Nanobody substitutions against a PqqD family protein

Target, a PqqD family protein from Bacteroidales: MRKRQGFVLRSVCGEQFLIAEGEENIDFGNLVSMNESSVFLWNSIADGQEFTVDTLVDTLLSEYDVPYDKAREDAEDLCNDMLRGGVIVE

Starting nanobody, numbered sequentially along the chain: EVQLVESGGGLVQAGGSLRLFCAASGFDSDYIIMAWLRQAPGKRREWVALIFRNGGIEYADSVKDRFTISRDNAKNTVSLQMNSLKPEDTAIYFCARQKYHQRALWGQGTQVTVSS

A model of the two together, with the target as the first chain:
């Protein structure tokens, strides 16, 4: 998986989302919501870097004190959400 | 599994009012957004009102000052007061819920028809 260009983090009512740069309308249903750890993971991936669920799991385990099963579940959910939202590509 | 159920739709004359209700079947306090959306025949589904877990509220320009979203956390319900209804407001209205890193959960929808 790789990051698609042109997405930025935007805060709306105290919650963070990945939104296409210059987009003014909220596209509910394809909205990629970002908590603190997802923001960390997003920023840990360089533009053009290939990554996998395992890449994200390793990054989570290195930075956060969480069980492997939790880290894997969260990484899988985030990847699925980012693919659905079109912010990453296979 | 949490299920969302809309009610309060119906037929109303232009200029009239309706109040929609969305009830969650099951306990779920772990959402970031509750929303009302609508889909008119032959059109894309569009959001009309959002309420965030922290109480923040957003309205689409087309319904601003006419629609009011509200939440009752004790009853696990969200409602949409729709005033000054226009024929253009005719649609199926859906409630939806968003959590971190999950697909939005959608209700079945309720029909609102505004006659001229």
């Amino acid at each position: 998986m790789r990051k698609r260009q042109g997405f930025v983090l935007r805060s709306v009512c105290g919650e963070q989302f990945l939104i296409a740069e210059g987009e003014e309308n909220i596209d509910f249903g394809n909205l990629v919501s970002m908590n603190e750890s997802s923001v960390f993971l997003w920023n840990s991936i360089a533009d053009g870097q290939e990554f996998t669920v395992d890449t994200l799991v390793d990054t989570l385990l290195s930075e956060y004190d969480v069980p492997y099963d939790k880290a894997r579940e969260d990484a899988e959910d985030l990847c699925n959400d980012m693919l659905r939202g079109g912010v990453i590509v296979e | 599994e949490v299920q969302l159920v809309e009610s309060g739709g119906g037929l109303v004359q232009a200029g009239g009012s309706l109040r929609l209700f969305c009830a969650a079947s099951g306990f779920d306090s772990d959402y970031i957004i509750m929303a009302w959306l609508r889909q008119a025949p032959g059109k894309r589904r569009e959001w009309v009102a959002l309420i965030f877990r922290n109480g923040g509220i957003e309205y689409a320009d087309s319904v601003k000052d006419r629609f009011t979203i509200s939440r009752d956390n004790a009853k696990n319900t969200v409602s949409l007061q729709m005033n000054s209804l226009k024929p253009e407001d005719t649609a199926i209205y859906f409630c939806a819920r968003q959590k971190y890193h999950q697909r939005a959960l959608w209700g079945q929808g309720t029909q609102v028809t505004v006659s001229s």

All structures and outcomes here came from prediction rather than measurement, and real binding may differ.

1. I32->V in CDR1 and Q102->K in CDR3 gave a variant that scored above the starting design, which had no reliably modelled binding mode. Binder V32 now rested against target E15 and S33, while K102 formed a salt bridge with target D81, although it also lay near the like charge of target R84. Either substitution could have helped settle the complex. Both were kept, and the variant became the reference, the best design to date.

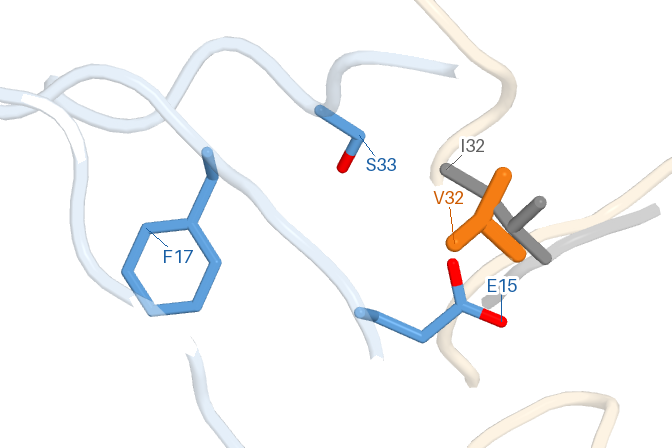
I32->V is shown with target E15, F17 and S33, with the old side chain in gray, the new one in orange and target residues in blue. In every panel, a dashed line is a polar contact in that particular model; some don't hold up in repeat predictions, and the text doesn't count them.

2. A35->L in CDR1, N54->V in CDR2 and Y100->W in CDR3 together scored far below the reference, which was retained. Binder A35 had touched target F28, and N54 had hydrogen-bonded to the backbone of target C13. Y100 had hydrogen-bonded to target E15 while lying along S33, M34 and N35. Valine has no side-chain donor and tryptophan lacks the hydroxyl, so lost polar contacts were a plausible cause, but the variant could not be placed reliably enough to tell.

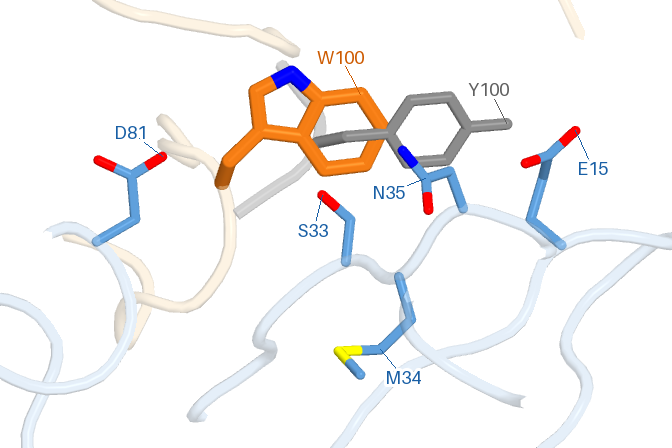
Y100->W is shown with target E15, S33, M34, N35 and D81.

3. The pair F52->A in CDR2 and R103->D in CDR3 was predicted to diminish binding and was dropped. The ring of binder F52 had covered target V12, C13 and E15, whereas R103 had only grazed target R84. No dependable complex emerged. Losing the ring seemed the likelier cause, although the charge reversal was not tested separately.

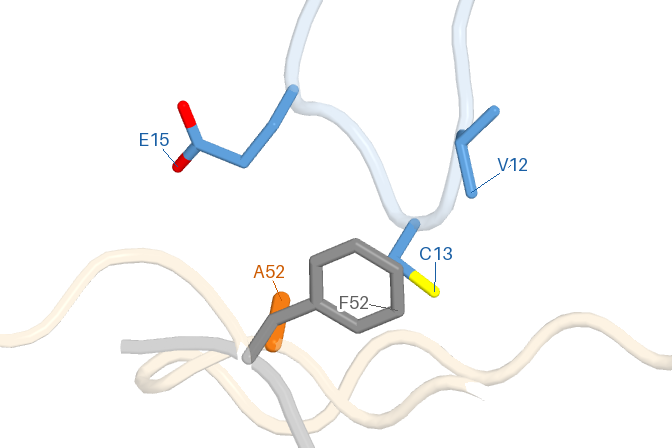
F52->A is shown with target V12, C13 and E15.

4. With I33->W in CDR1, F52->L and Y100->F, the design scored far below the reference, and its position on the target became uncertain. The substitutions put a bulky indole where binder I33 had met target F28, removed the aromatic ring beside target V12, C13 and E15, and deleted the hydroxyl through which Y100 could bond to E15. All the new side chains were hydrophobic, which suggested that this property alone was not enough. None was kept.

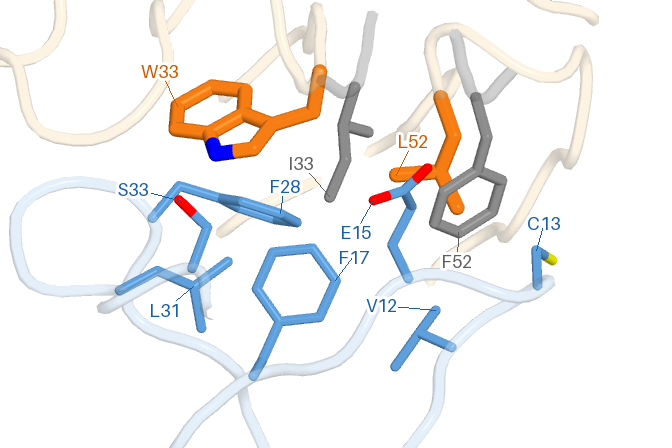
F52->L and I33->W are shown with target V12, C13, E15, F17, F28, L31 and S33.

5. N54->Y and Q98->W, the latter in CDR3, scored below the reference and were discarded. Both replaced a hydrogen-bonding amide with a large ring. Binder N54 had bonded to the backbone of target C13, and Q98 to target S33 and the backbone of L31. Crowding or the loss of these bonds might have been responsible, but the model offered no trustworthy arrangement to inspect.

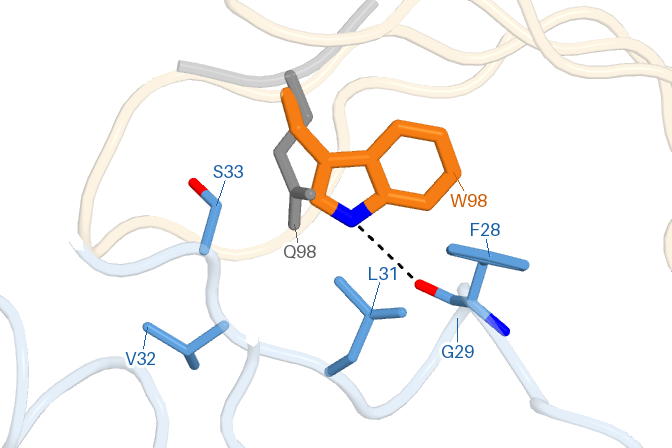
Q98->W is shown with target F28, G29, L31, V32 and S33.

6. I33->L, Q98->L and R103->P were together predicted to boost binding. Binder L33 kept the contact with target F28 and also reached F17. L98 gave up the glutamine's hydrogen bonds and instead nestled against target F17, L31 and S33, while P103 sat against target R84, which the arginine had scarcely touched. Target F28 gained binder W47 as a neighbour and lost A96. Better coverage of the nonpolar patch and removal of a positive charge near R84 were both plausible contributors. The variant became the reference.

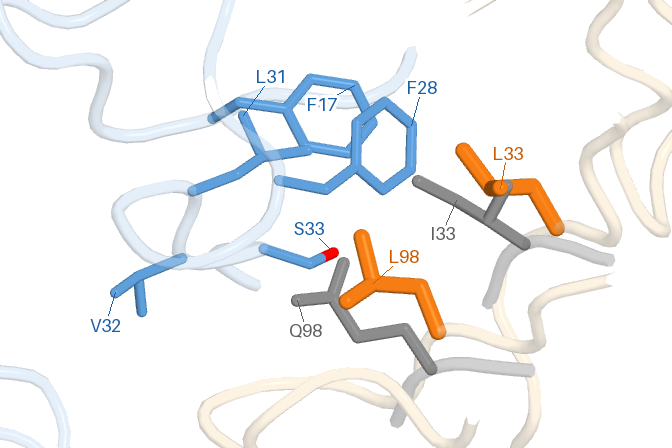
Q98->L and I33->L are shown with target F17, F28, L31, V32 and S33.

7. The double substitution V32->K and Y100->K scored far below the reference and was not adopted. Binder V32 had lain against target E15 and F17, and Y100 had combined its hydrogen bond to E15 with packing along target S33 to N35. Lysines might have paired with the glutamate, yet no convincing complex was predicted. Charge apparently could not replace the fit of one or both original side chains.

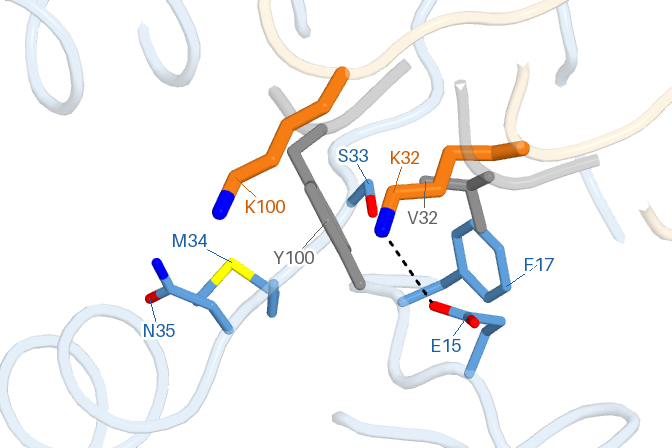
Y100->K and V32->K are shown with target E15, F17, S33, M34 and N35.

8. L98->V alone was predicted to diminish binding. Leucine had spanned target F17, L31 and S33, but the shorter valine only brushed S33. Binder A35, L37 and W106 also lost touch with target F28. The position appeared to need a nonpolar side chain with enough reach, and a shortfall there seemed to loosen the neighbouring cluster. Leucine stayed.

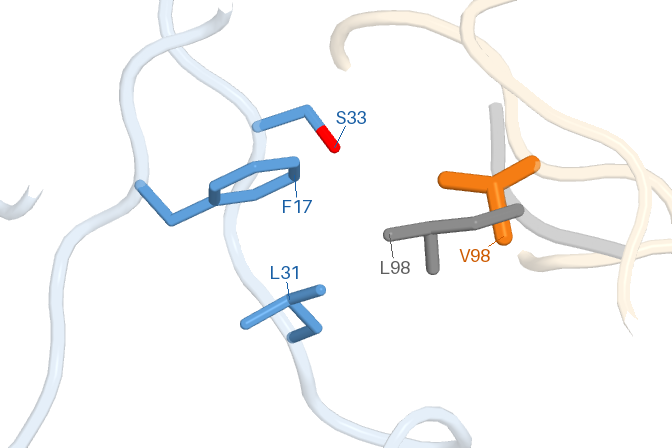
L98->V is shown with target F17, L31 and S33.

9. A variant with L33->I, R53->S in CDR2 and K102->G scored below the reference and was set aside. Binder I33 still met target F17 and F28, and neither residue at binder position 53 made a lasting contact. G102 replaced the lysine's salt bridge to target D81 with backbone hydrogen bonds to D81 and R84, and binder H101 reached target D77. Around target F28, binder A96 and L98 replaced W47 and L50, and L98 left target S33. Either the lost salt bridge or this repacking could have accounted for the decline.

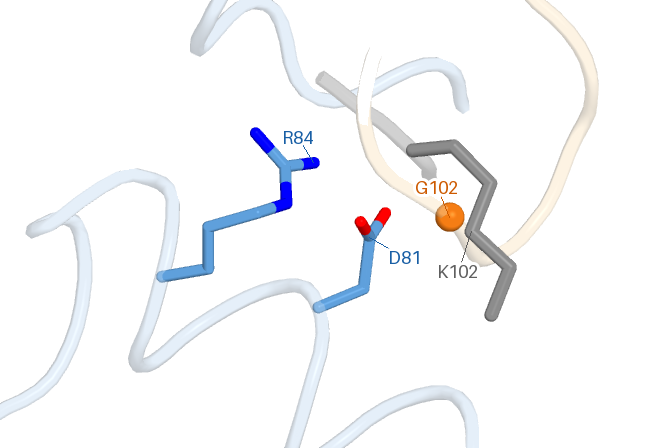
K102->G is shown with target D81 and R84.

10. L33->F, A35->G and L98->R also scored below the reference, which was retained. Binder F33 preserved the contacts with target F17 and F28, but G35 no longer reached F28, and binder L37 and W106 lost it too. R98 traded the leucine's packing for hydrogen bonds to the backbone of target G29 and L31, and binder H101 gained a backbone bond to target S33. The added polar contacts apparently did not repay the lost nonpolar ones.

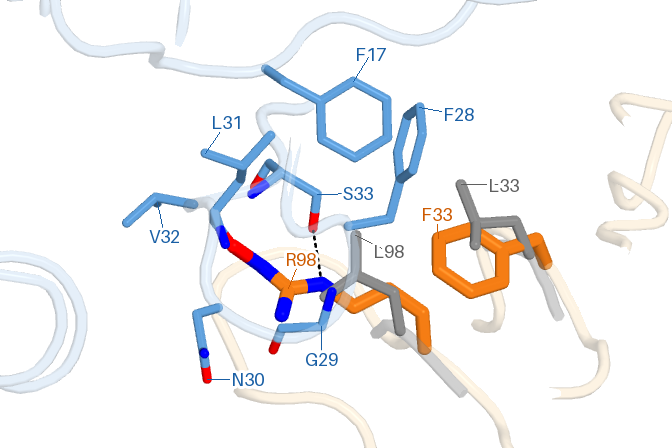
L98->R and L33->F are shown with target F17, F28, G29, N30, L31, V32 and S33.

11. The single substitution E58->K in CDR2 was predicted to boost binding. The glutamate had leaned on target C13, whereas the lysine leaned on target V12. No salt bridge appeared, so the contacts did not fully explain the gain. The lysine's long aliphatic stem may have suited the valine, or its charge may have suited a target that is acidic overall. This variant became the reference.

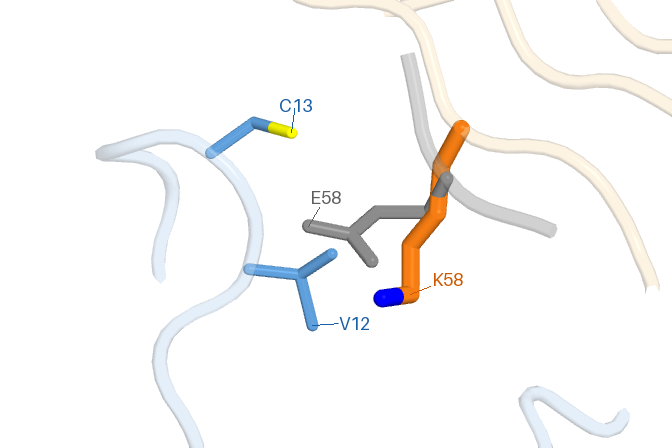
E58->K is shown with target V12 and C13.

12. K99->S and H101->N, both in CDR3, scored far below the reference and were rejected. Binder position 99 only skimmed target S33 with either residue. N101 kept the histidine's backbone bond to S33, its hydrogen bond to target S38 and its contacts with L78 and D81, but no longer packed against M34 or S38. Binder K102 lost its salt bridge to D81, and W47 left target I26. The histidine ring may have filled this site in a way the amide could not, although a role for K99 was not excluded.

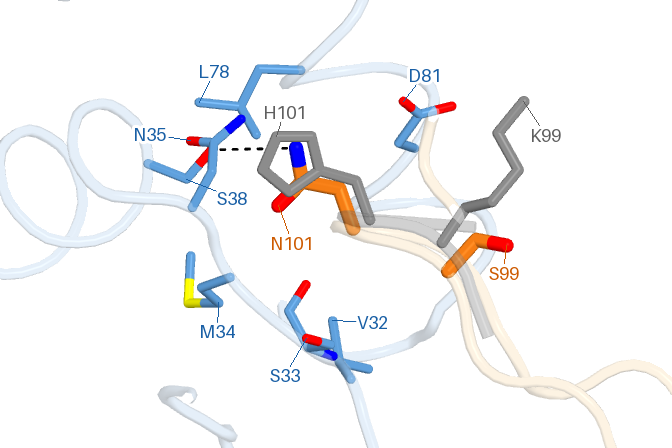
H101->N and K99->S are shown with target V32, S33, M34, N35, S38, L78 and D81.

13. Combining F52->I with G56->R in CDR2 was predicted to diminish binding greatly. Binder F52 had covered target V12, C13, E15 and F17, but isoleucine reached only C13 and E15. R56 pressed against C13, which glycine had hardly touched, and binder K58 also met it, while N54 lost its bond to the C13 backbone. Reduced coverage and a displaced loop were both possible causes. Neither substitution was kept.

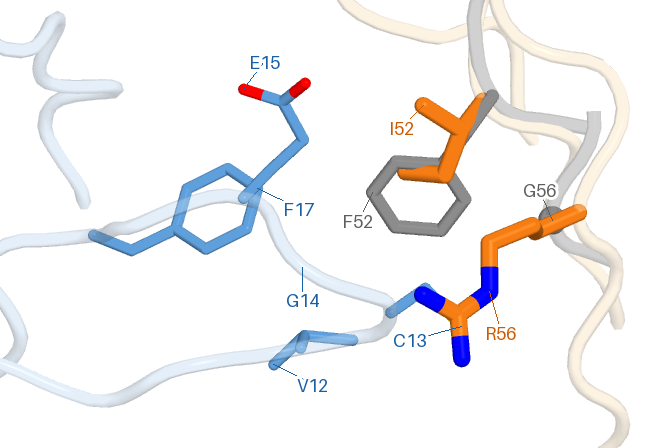
F52->I and G56->R are shown with target V12, C13, G14, E15 and F17.

14. F52->L with K58->S scored far below the reference and was likewise abandoned. Both binder residues had touched target V12, and the phenylalanine had extended over C13, E15 and F17. With smaller side chains at both positions, the model found no secure placement. The result fitted a need for broad coverage of this strand, without showing which loss mattered more.

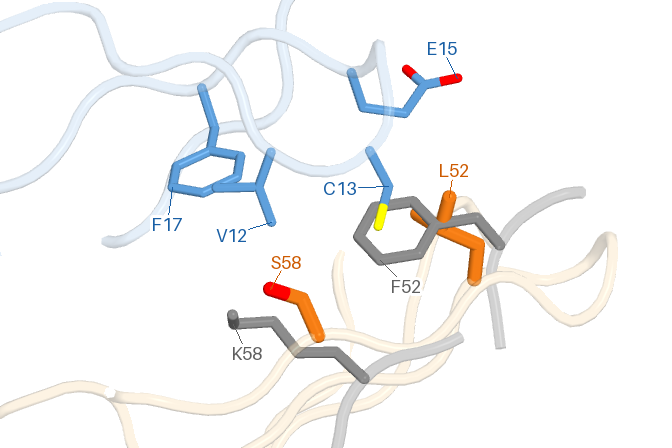
F52->L and K58->S are shown with target V12, C13, E15 and F17.

15. A35->H, G56->V and P103->N produced a variant that scored far below the reference, which stood. Binder H35 made only glancing contact with target F28 and G29, and N103 held target R84 more loosely than proline had. V56 and K58 gained contact with target C13, but binder L33, L37 and W47 lost target F17, F28 and I26, respectively. A larger, polar residue at binder position 35 may have pushed the nonpolar cluster apart, though its effect was not isolated.

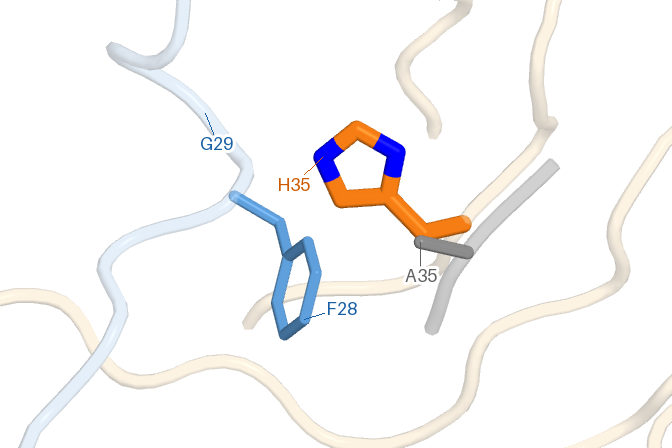
A35->H is shown with target F28 and G29.

16. H101->W by itself was predicted to diminish binding sharply. The binder's histidine had fitted among target M34, S38, L78 and D81, with a hydrogen bond to S38 and a backbone bond to S33. The tryptophan variant had no credible bound arrangement. Taken with the asparagine variant, this suggested a site matched to a ring of histidine's size and polarity. Histidine was retained.

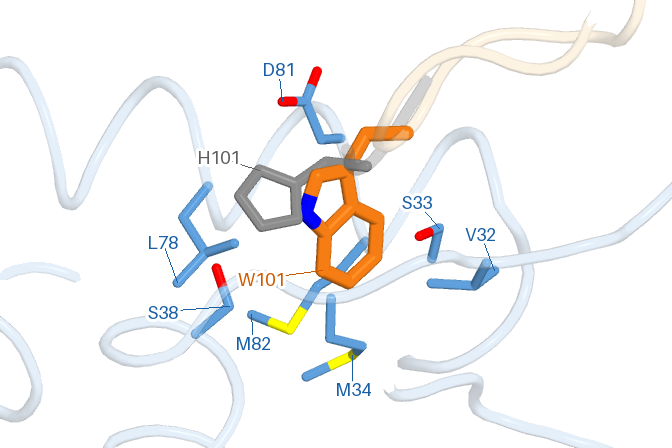
H101->W is shown with target V32, S33, M34, S38, L78, D81 and M82.

17. Y100->R, also tested alone, scored far below the reference. The arginine formed a salt bridge with target E15 and both bonded to and touched target S33, but it gave up the tyrosine's packing on E15, M34 and N35. Binder W47 lost target I26, and L98 lost S33. The broad ring contact appeared to be worth more than a new ion pair, and tyrosine remained.

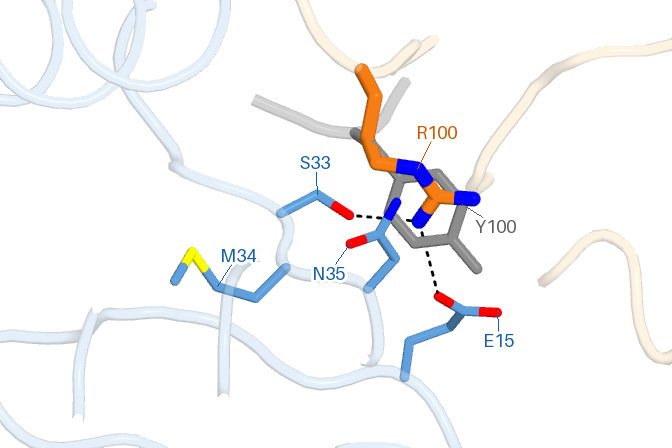
Y100->R is shown with target E15, S33, M34 and N35.

18. For F52->Y, the prediction was greatly diminished binding, and phenylalanine was kept. The substitution added only a hydroxyl to the ring that had lain over target V12, C13, E15 and F17, yet the complex could no longer be modelled with confidence. The site may have lacked room or a partner for a polar tip, though no contacts were available to confirm this.

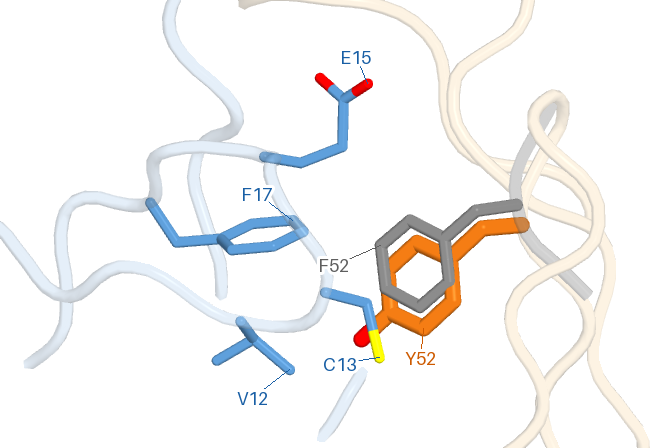
F52->Y is shown with target V12, C13, E15 and F17.

19. N54->S scored far below the reference and was not carried forward. The binder's asparagine had hydrogen-bonded to the backbone of target C13, whereas serine made only marginal contact with that residue. Serine can also donate a hydrogen bond, but it was probably too short to make this one.

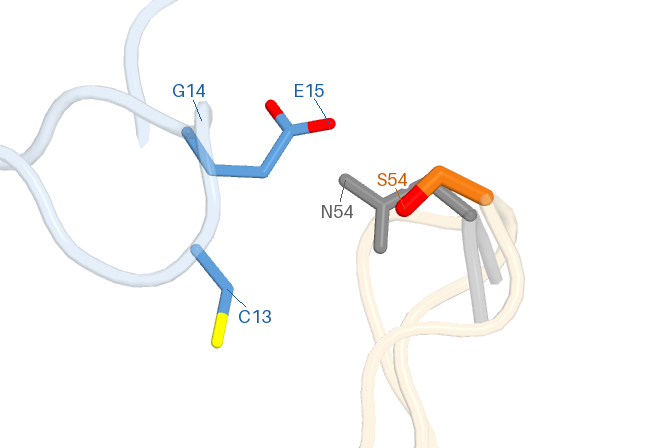
N54->S is shown with target C13, G14 and E15.

The best design overall was variant 11, carrying I32->V, I33->L, E58->K, Q98->L, Q102->K and R103->P. It scored far above the starting design, and its interface was predicted with confidence.

Final sequence: EVQLVESGGGLVQAGGSLRLFCAASGFDSDYVLMAWLRQAPGKRREWVALIFRNGGIKYADSVKDRFTISRDNAKNTVSLQMNSLKPEDTAIYFCARLKYHKPALWGQGTQVTVSS

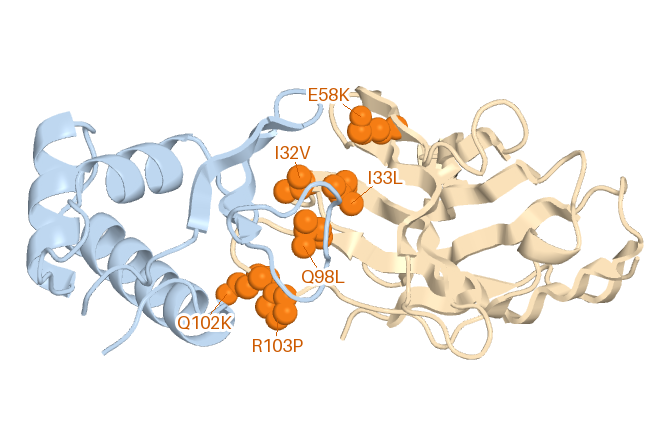
The final complex is shown with the target in pale blue, the binder in pale orange and the side chains that differ from the start as orange spheres.

The predictions favored a nonpolar cradle for target F28, built from binder L33, a small A35, L50, A104 and the framework residues L37, W47 and W106. Beside it, binder position 98 was best served by leucine, long enough to reach target F17 and L31. Along target V12 to F17, they favored an unmodified phenyl ring at binder position 52, asparagine at 54 to bond to the C13 backbone, and lysine over glutamate at 58. In CDR3 they favored tyrosine at 100 to bridge target E15 and S33 to N35, and histidine at 101 to fit between target M34, S38, L78 and D81. Binder V32 by target E15, K102 paired with D81 and P103 against R84 completed the interface, although none was tested alone.

The predictions argued against shortening binder residues 54 or 98, enlarging 52 or 101, and trading close packing for extra charges or hydrogen bonds. Every variant that altered binder A35, F52, N54, Y100 or H101 scored below its reference, with single substitutions supporting the preference at all but A35.